Tuning an antibody Fv against a bacterial N-acetyltransferase domain

The target is an N-acetyltransferase domain-containing protein from bacteria, and the sequence used here may be just one domain of it. The binding site spreads across helices, loops and a little strand, mixing hydrophobic, polar and charged side chains.

Target sequence: MTAVIECRAAQPADGPAYRRYVAECGAAGLPLYQVAQFDPDQWLQDLLAHAAGERLPPDYPPTTTYFALEGEEILATLRLRHGDNPATRQWLGHIGYETRPSRRGEGVARTLLGWLQRHVLSEPVLISCDEANPASLKVIAAAGGQWLDRRYHAGDRCWVNFYQIQPHPARQQGAADSQP

The binder is an antibody Fv of 220 residues, with heavy-chain and light-chain variable domains.

Starting design: VH: DVQLQESGPSLVKPSQTLSLTCSVTGDSIEWHSWSWIRKFPGNRLEYMGYVDNQGKTNYNPSLKSRISITRDTSKNQYYLDLNSVTTEDTATYYCANMQRFYWGQGTLVTVSA VL: DIVLTQSPATLSVTPGNSVSLSCRASQSVRVYLHWYQQKSHESPRLLIKYALLRGSGIPSRFRGRGRGTRFRLSINSVETEDFGMYFCQQSESNNYTFGGGTKLEIK

Residues are numbered sequentially along each chain, not by an antibody numbering scheme. Every structure and outcome here comes from a computational prediction, and none is a laboratory measurement.

At the start, the heavy chain faces the target's loops around Asp59, Asn85 and Gly155, while the light chain lies against a helical surface that includes Val35 and Phe38. Each step makes a substitution in the best design so far, the incumbent, and is judged against it.

Step 1. With heavy-chain R100F, affinity for the target will probably increase. In CDR-H3, Arg100 forms a salt bridge with target Asp156 and hydrogen bonds to the Gly155 backbone. Phenylalanine gives these up and packs against target Trp91, Ala154 and Gly155. Heavy-chain Trp31 and Tyr102 also gain hydrogen bonds, to target Trp91 and the Ala154 backbone respectively. Burying a ring here seems worth more than the charge pair, and this variant becomes the incumbent.

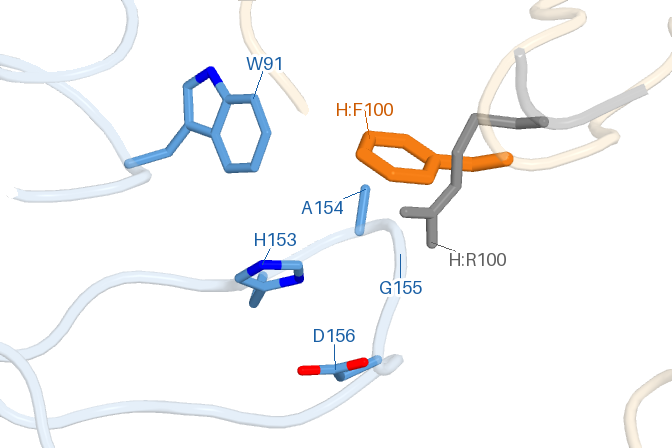
Heavy-chain R100F, with the old side chain in gray, the new one in orange, and target Trp91, Ala154, Gly155 and Asp156 in blue. The close-ups each come from a single predicted structure, whose polar contacts are dashed; the discussion ignores those that don't recur across predictions.

Step 2. For the light-chain L52M variant, the predicted strength of binding persists. Leucine and methionine both rest on target Phe38 from this CDR-L2 position, so one hydrophobic side chain appears to stand in for the other. Heavy-chain Phe100 and Tyr102 lose their packing on target Ala154, at no evident cost. The incumbent keeps Leu52.

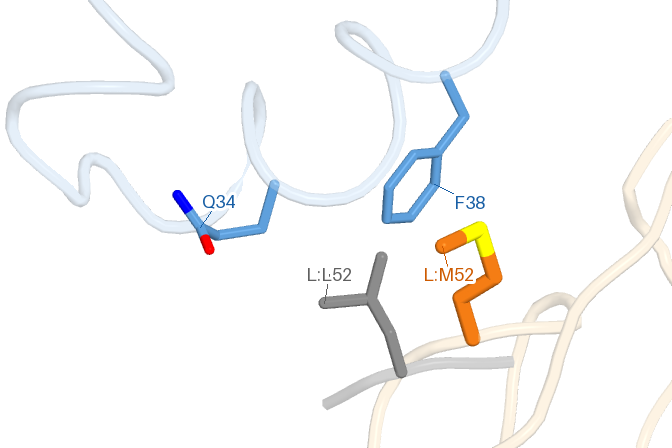
Light-chain L52M beside target Gln34 and Phe38.

Step 3. For heavy-chain N53R, the model expects binding to fall sharply. Asn53, in CDR-H2, packs against target Asp59, hydrogen bonds to it through the backbone, and also bonds to target Asn85. With arginine, the model cannot place the binder with confidence, so there are no new contacts to interpret. The long side chain may not fit where the compact amide does, despite the acid nearby. Asn53 stays.

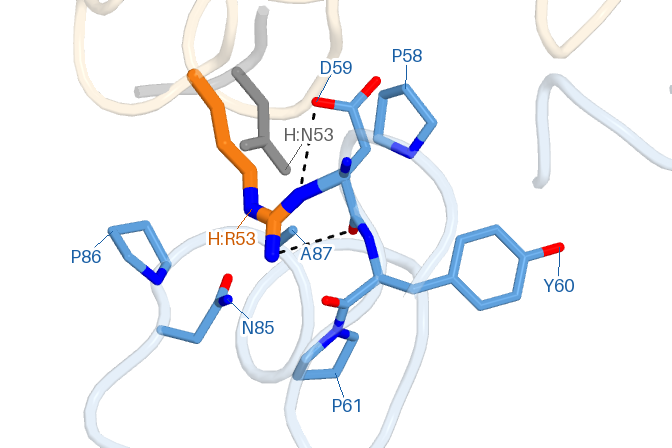
Heavy-chain N53R among target Pro58, Asp59, Asn85 and Pro86.

Step 4. In the event of light-chain Y32M, affinity will probably stay put. Tyr32, in CDR-L1, only grazes target Trp43, and methionine finds no lasting contact, so there seems little to lose. Heavy-chain Trp31 lets go of target Trp91 without an apparent penalty. The incumbent is unchanged.

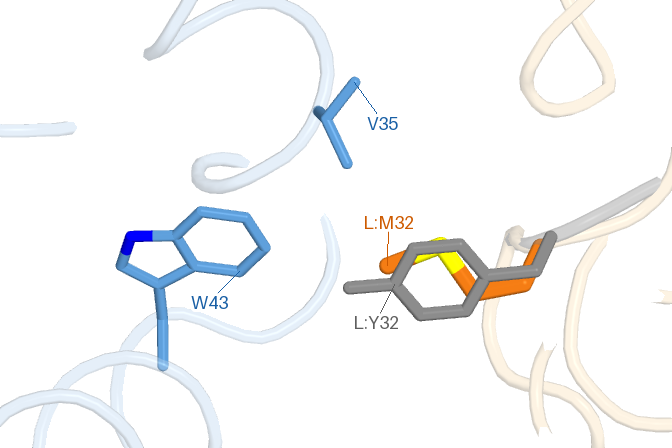
Light-chain Y32M near target Val35 and Trp43.

Step 5. For the light-chain L53K variant, computed binding strength remains about level. Leu53, in CDR-L2, packs against target Gln34 and Val35, whereas lysine just brushes Pro31 and Val35. A salt bridge appears between heavy-chain Asp1 and target Arg157, and some heavy-chain contacts with Trp91 fade. These shifts may cancel, or the leucine may contribute little. Leu53 is retained.

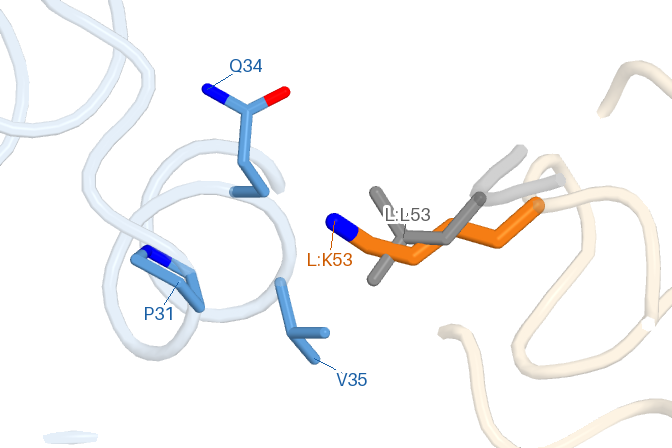
Light-chain L53K beside target Pro31, Gln34 and Val35.

Step 6. For light-chain Y50M, the model expects binding to rise. This CDR-L2 residue packs on target Val35 both before and after, so the contacts alone do not explain the gain. A flexible, nonpolar methionine might settle against the helix more easily than a rigid ring with a hydroxyl. Met50 joins heavy-chain Phe100 in the new incumbent.

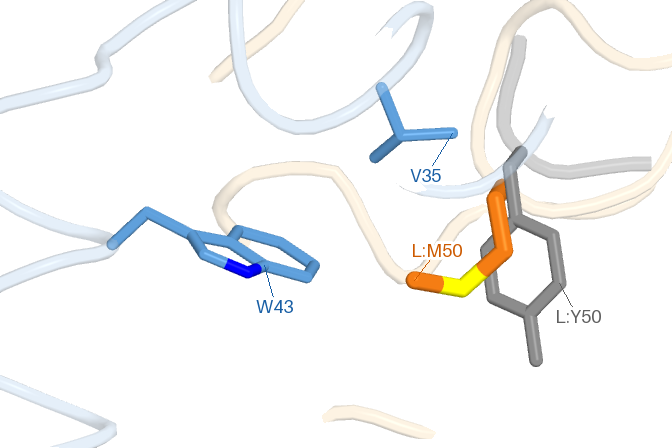
Light-chain Y50M next to target Val35 and Trp43.

Step 7. With heavy-chain Y102N, affinity will probably decrease. Tyr102, in CDR-H3, packs against target Ala154 and Arg157 and hydrogen bonds to both, reaching Ala154 at its backbone. Asparagine holds no stable contact, and neighboring heavy-chain Phe100 loses Ala154 too. The amide can hydrogen bond in principle, but it is probably too short here. Tyr102 stays.

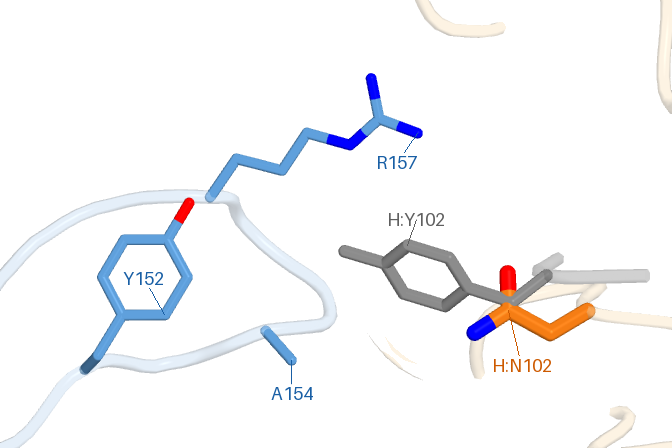
Heavy-chain Y102N near target Tyr152, Ala154 and Arg157.

Step 8. For the heavy-chain Y102E variant, the predicted strength of binding shrinks. Glutamate could in theory pair with target Arg157, yet it makes no lasting contact, and the tyrosine's packing and hydrogen bonds vanish. Heavy-chain Asp1 pairs with Arg157 instead, without making up the loss. Opposite charge seems no replacement for the ring, so the incumbent stands.

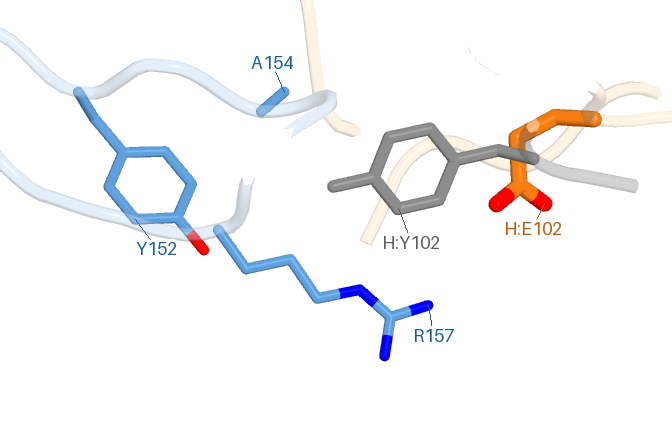
Heavy-chain Y102E near target Tyr152, Ala154 and Arg157.

Step 9. For heavy-chain F101L, the model expects binding to fall. This CDR-H3 position hardly meets the target: phenylalanine skims Arg157 and leucine skims Gly155. However, heavy-chain Trp31 and Phe100 both come away from target Trp91. Phe101 may work indirectly, by supporting the loop that positions its neighbors, and it is kept.

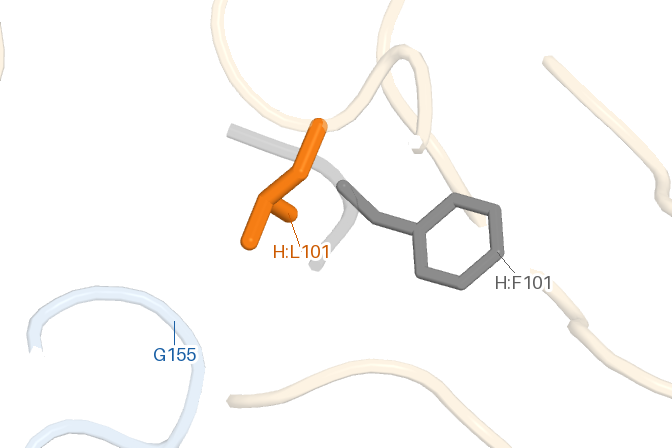
Heavy-chain F101L near target Gly155.

Step 10. In the event of heavy-chain W31Y, affinity will probably stay about the same. Like tryptophan, tyrosine at this CDR-H1 position packs against target Gln90 and Trp91 and bonds to Trp91 through its backbone. It adds a hydrogen bond to Gln90, with no clear benefit. Either aromatic appears to serve, and the incumbent keeps Trp31.

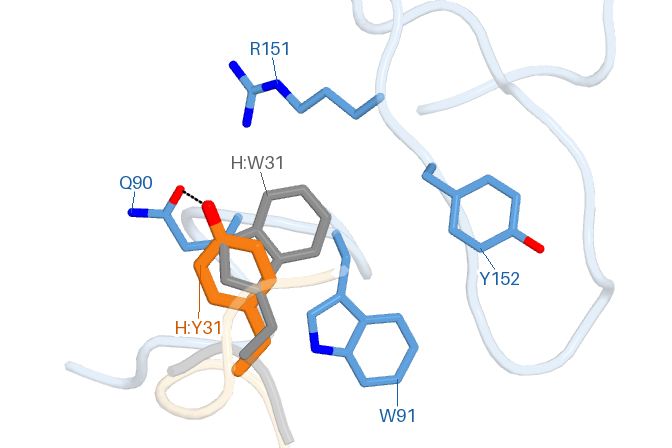
Heavy-chain W31Y beside target Gln90 and Trp91.

Step 11. For the heavy-chain F100L variant, modelled binding strength shrinks. In the incumbent, Phe100 covers target Trp91, Ala154 and Gly155, and its backbone hydrogen bonds to Arg157. Leucine retains only Gly155, while heavy-chain Tyr102 loses its packing on Ala154 and Arg157. Being hydrophobic is apparently not enough without the broad, flat ring. Phe100 stays.

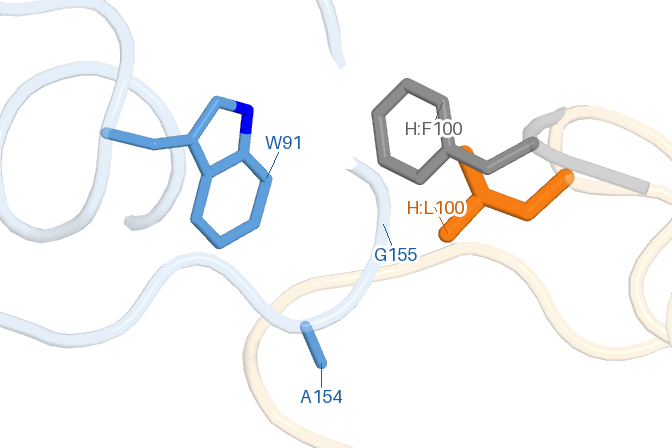
Heavy-chain F100L against target Trp91, Ala154 and Gly155.

Step 12. For heavy-chain F100R, a return to the starting residue, the model expects binding to fall. The salt bridge with target Asp156 comes back, but the ring's packing goes, and heavy-chain Tyr102 loses its hold on target Ala154. This agrees with step 1, now with light-chain Met50 present. The incumbent again keeps Phe100.

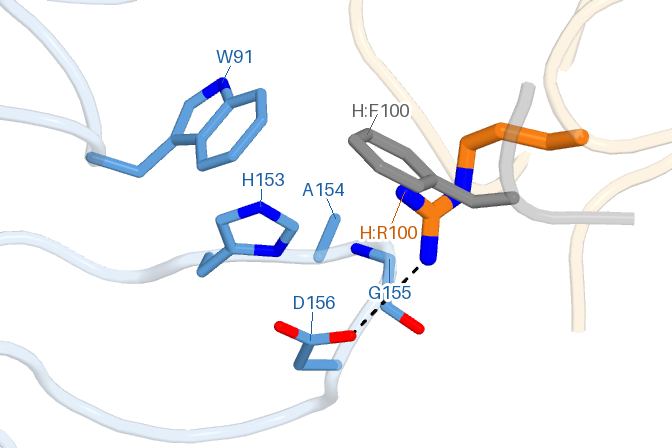
Heavy-chain F100R among target Trp91, Ala154, Gly155 and Asp156.

Step 13. With heavy-chain Y102V, affinity will probably decrease. Valine keeps none of the tyrosine's contacts with target Ala154 and Arg157, and heavy-chain Phe100 slips off Trp91 and Ala154. An amide, an acid and a small hydrophobe have now all fallen short here, which suggests that tyrosine's reach and its mix of packing and hydrogen bonding matter. Tyr102 remains.

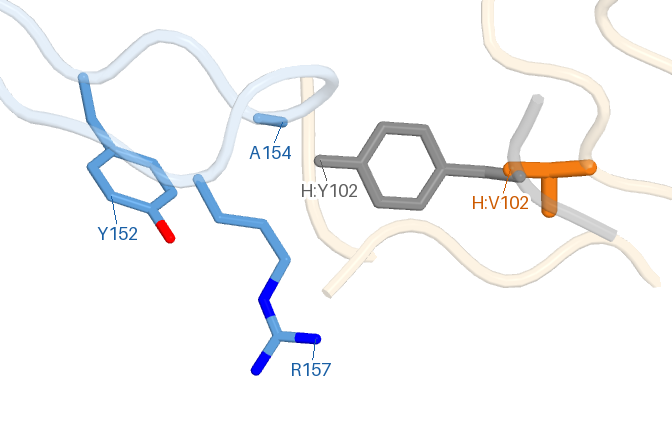
Heavy-chain Y102V near target Tyr152, Ala154 and Arg157.

Step 14. For the heavy-chain S33H variant, the predicted strength of binding shrinks drastically. Ser33, in CDR-H1, hydrogen bonds to target Asp59 through both side chain and backbone. Histidine keeps a side-chain bond and packs on Pro58 and Asp59, but loses the backbone bond. Heavy-chain Asn53 also loses its backbone bond and packing with Asp59. The bulkier ring probably pries this close network apart, and Ser33 stays.

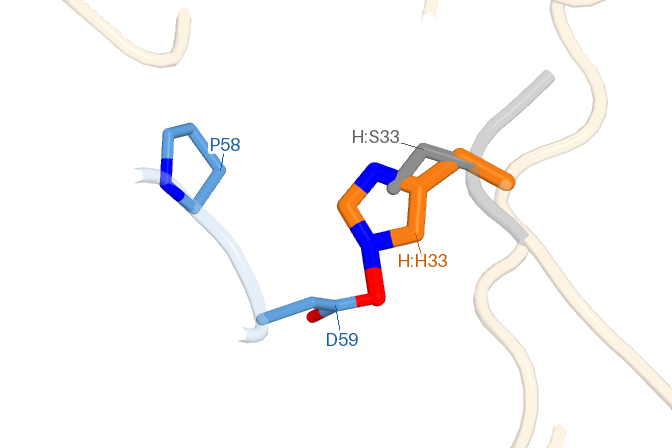
Heavy-chain S33H beside target Pro58 and Asp59.

Step 15. For light-chain A51M, the model expects binding to rise. Ala51, in CDR-L2, has no consistent contact with the target, whereas methionine reaches Val35 and Phe38. No other contacts change, so the gain likely comes from covering hydrophobic surface that alanine is too short to reach. Met51 is carried into the new incumbent.

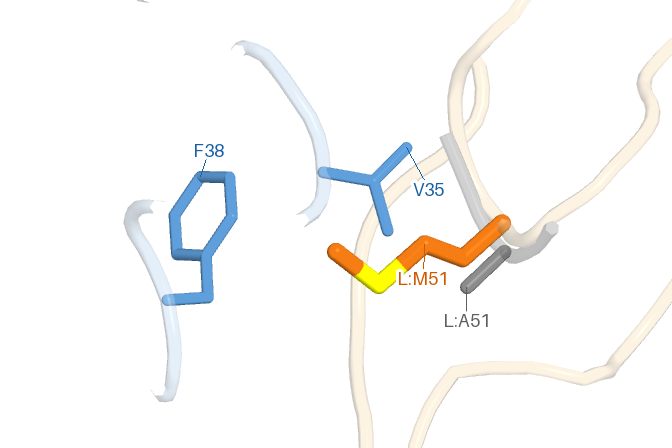
Light-chain A51M against target Val35 and Phe38.

Step 16. In the event of light-chain V31A, affinity will probably stay put. Val31, in CDR-L1, packs on target Val35, which alanine only grazes. Elsewhere, heavy-chain His32 gains a hydrogen bond to target Trp91, and light-chain Arg30 packs on target Gln42 but also nears the like-charged Arg55. The small gains and losses may balance. The incumbent keeps Val31.

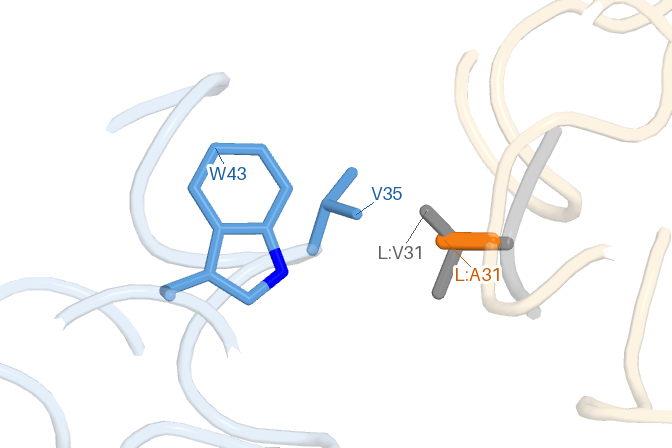
Light-chain V31A near target Val35 and Trp43.

The best design overall is the one from step 15, with heavy-chain R100F and light-chain Y50M + A51M. It is predicted to bind far better than the starting design, and its interface is modelled with confidence.

Final design: VH: DVQLQESGPSLVKPSQTLSLTCSVTGDSIEWHSWSWIRKFPGNRLEYMGYVDNQGKTNYNPSLKSRISITRDTSKNQYYLDLNSVTTEDTATYYCANMQFFYWGQGTLVTVSA VL: DIVLTQSPATLSVTPGNSVSLSCRASQSVRVYLHWYQQKSHESPRLLIKMMLLRGSGIPSRFRGRGRGTRFRLSINSVETEDFGMYFCQQSESNNYTFGGGTKLEIK

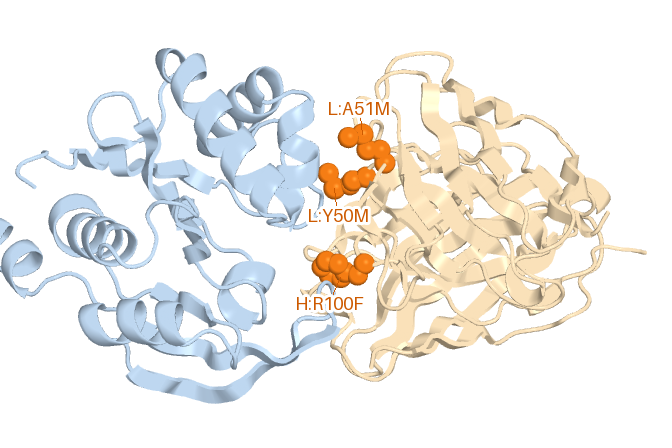
The whole final complex, with the target in pale blue, the binder in pale orange, and side chains that differ from the start as orange spheres.

So what does this target want? Around its Trp91, Ala154, Gly155 and Arg157, the predictions favor aromatic side chains on the heavy chain: Phe100 and Tyr102 in direct contact, Phe101 probably in support, and tryptophan or tyrosine at position 31. At target Asp59 and nearby Asn85, they favor compact hydrogen-bonding residues, heavy-chain Ser33 and Asn53.

On the helical surface around target Val35 and Phe38, they favor hydrophobic side chains with reach, especially light-chain Met50 and Met51. In the final model, these also extend to target Leu32 and Trp43 by way of Met50. Light-chain positions 31, 32, 52 and 53 each tolerate the one alternative tried, without a predicted gain.

The predictions argue most strongly against extra bulk beside target Asp59. They also disfavor replacing the CDR-H3 rings with smaller or charged side chains, even when an opposite charge on the target lies close by.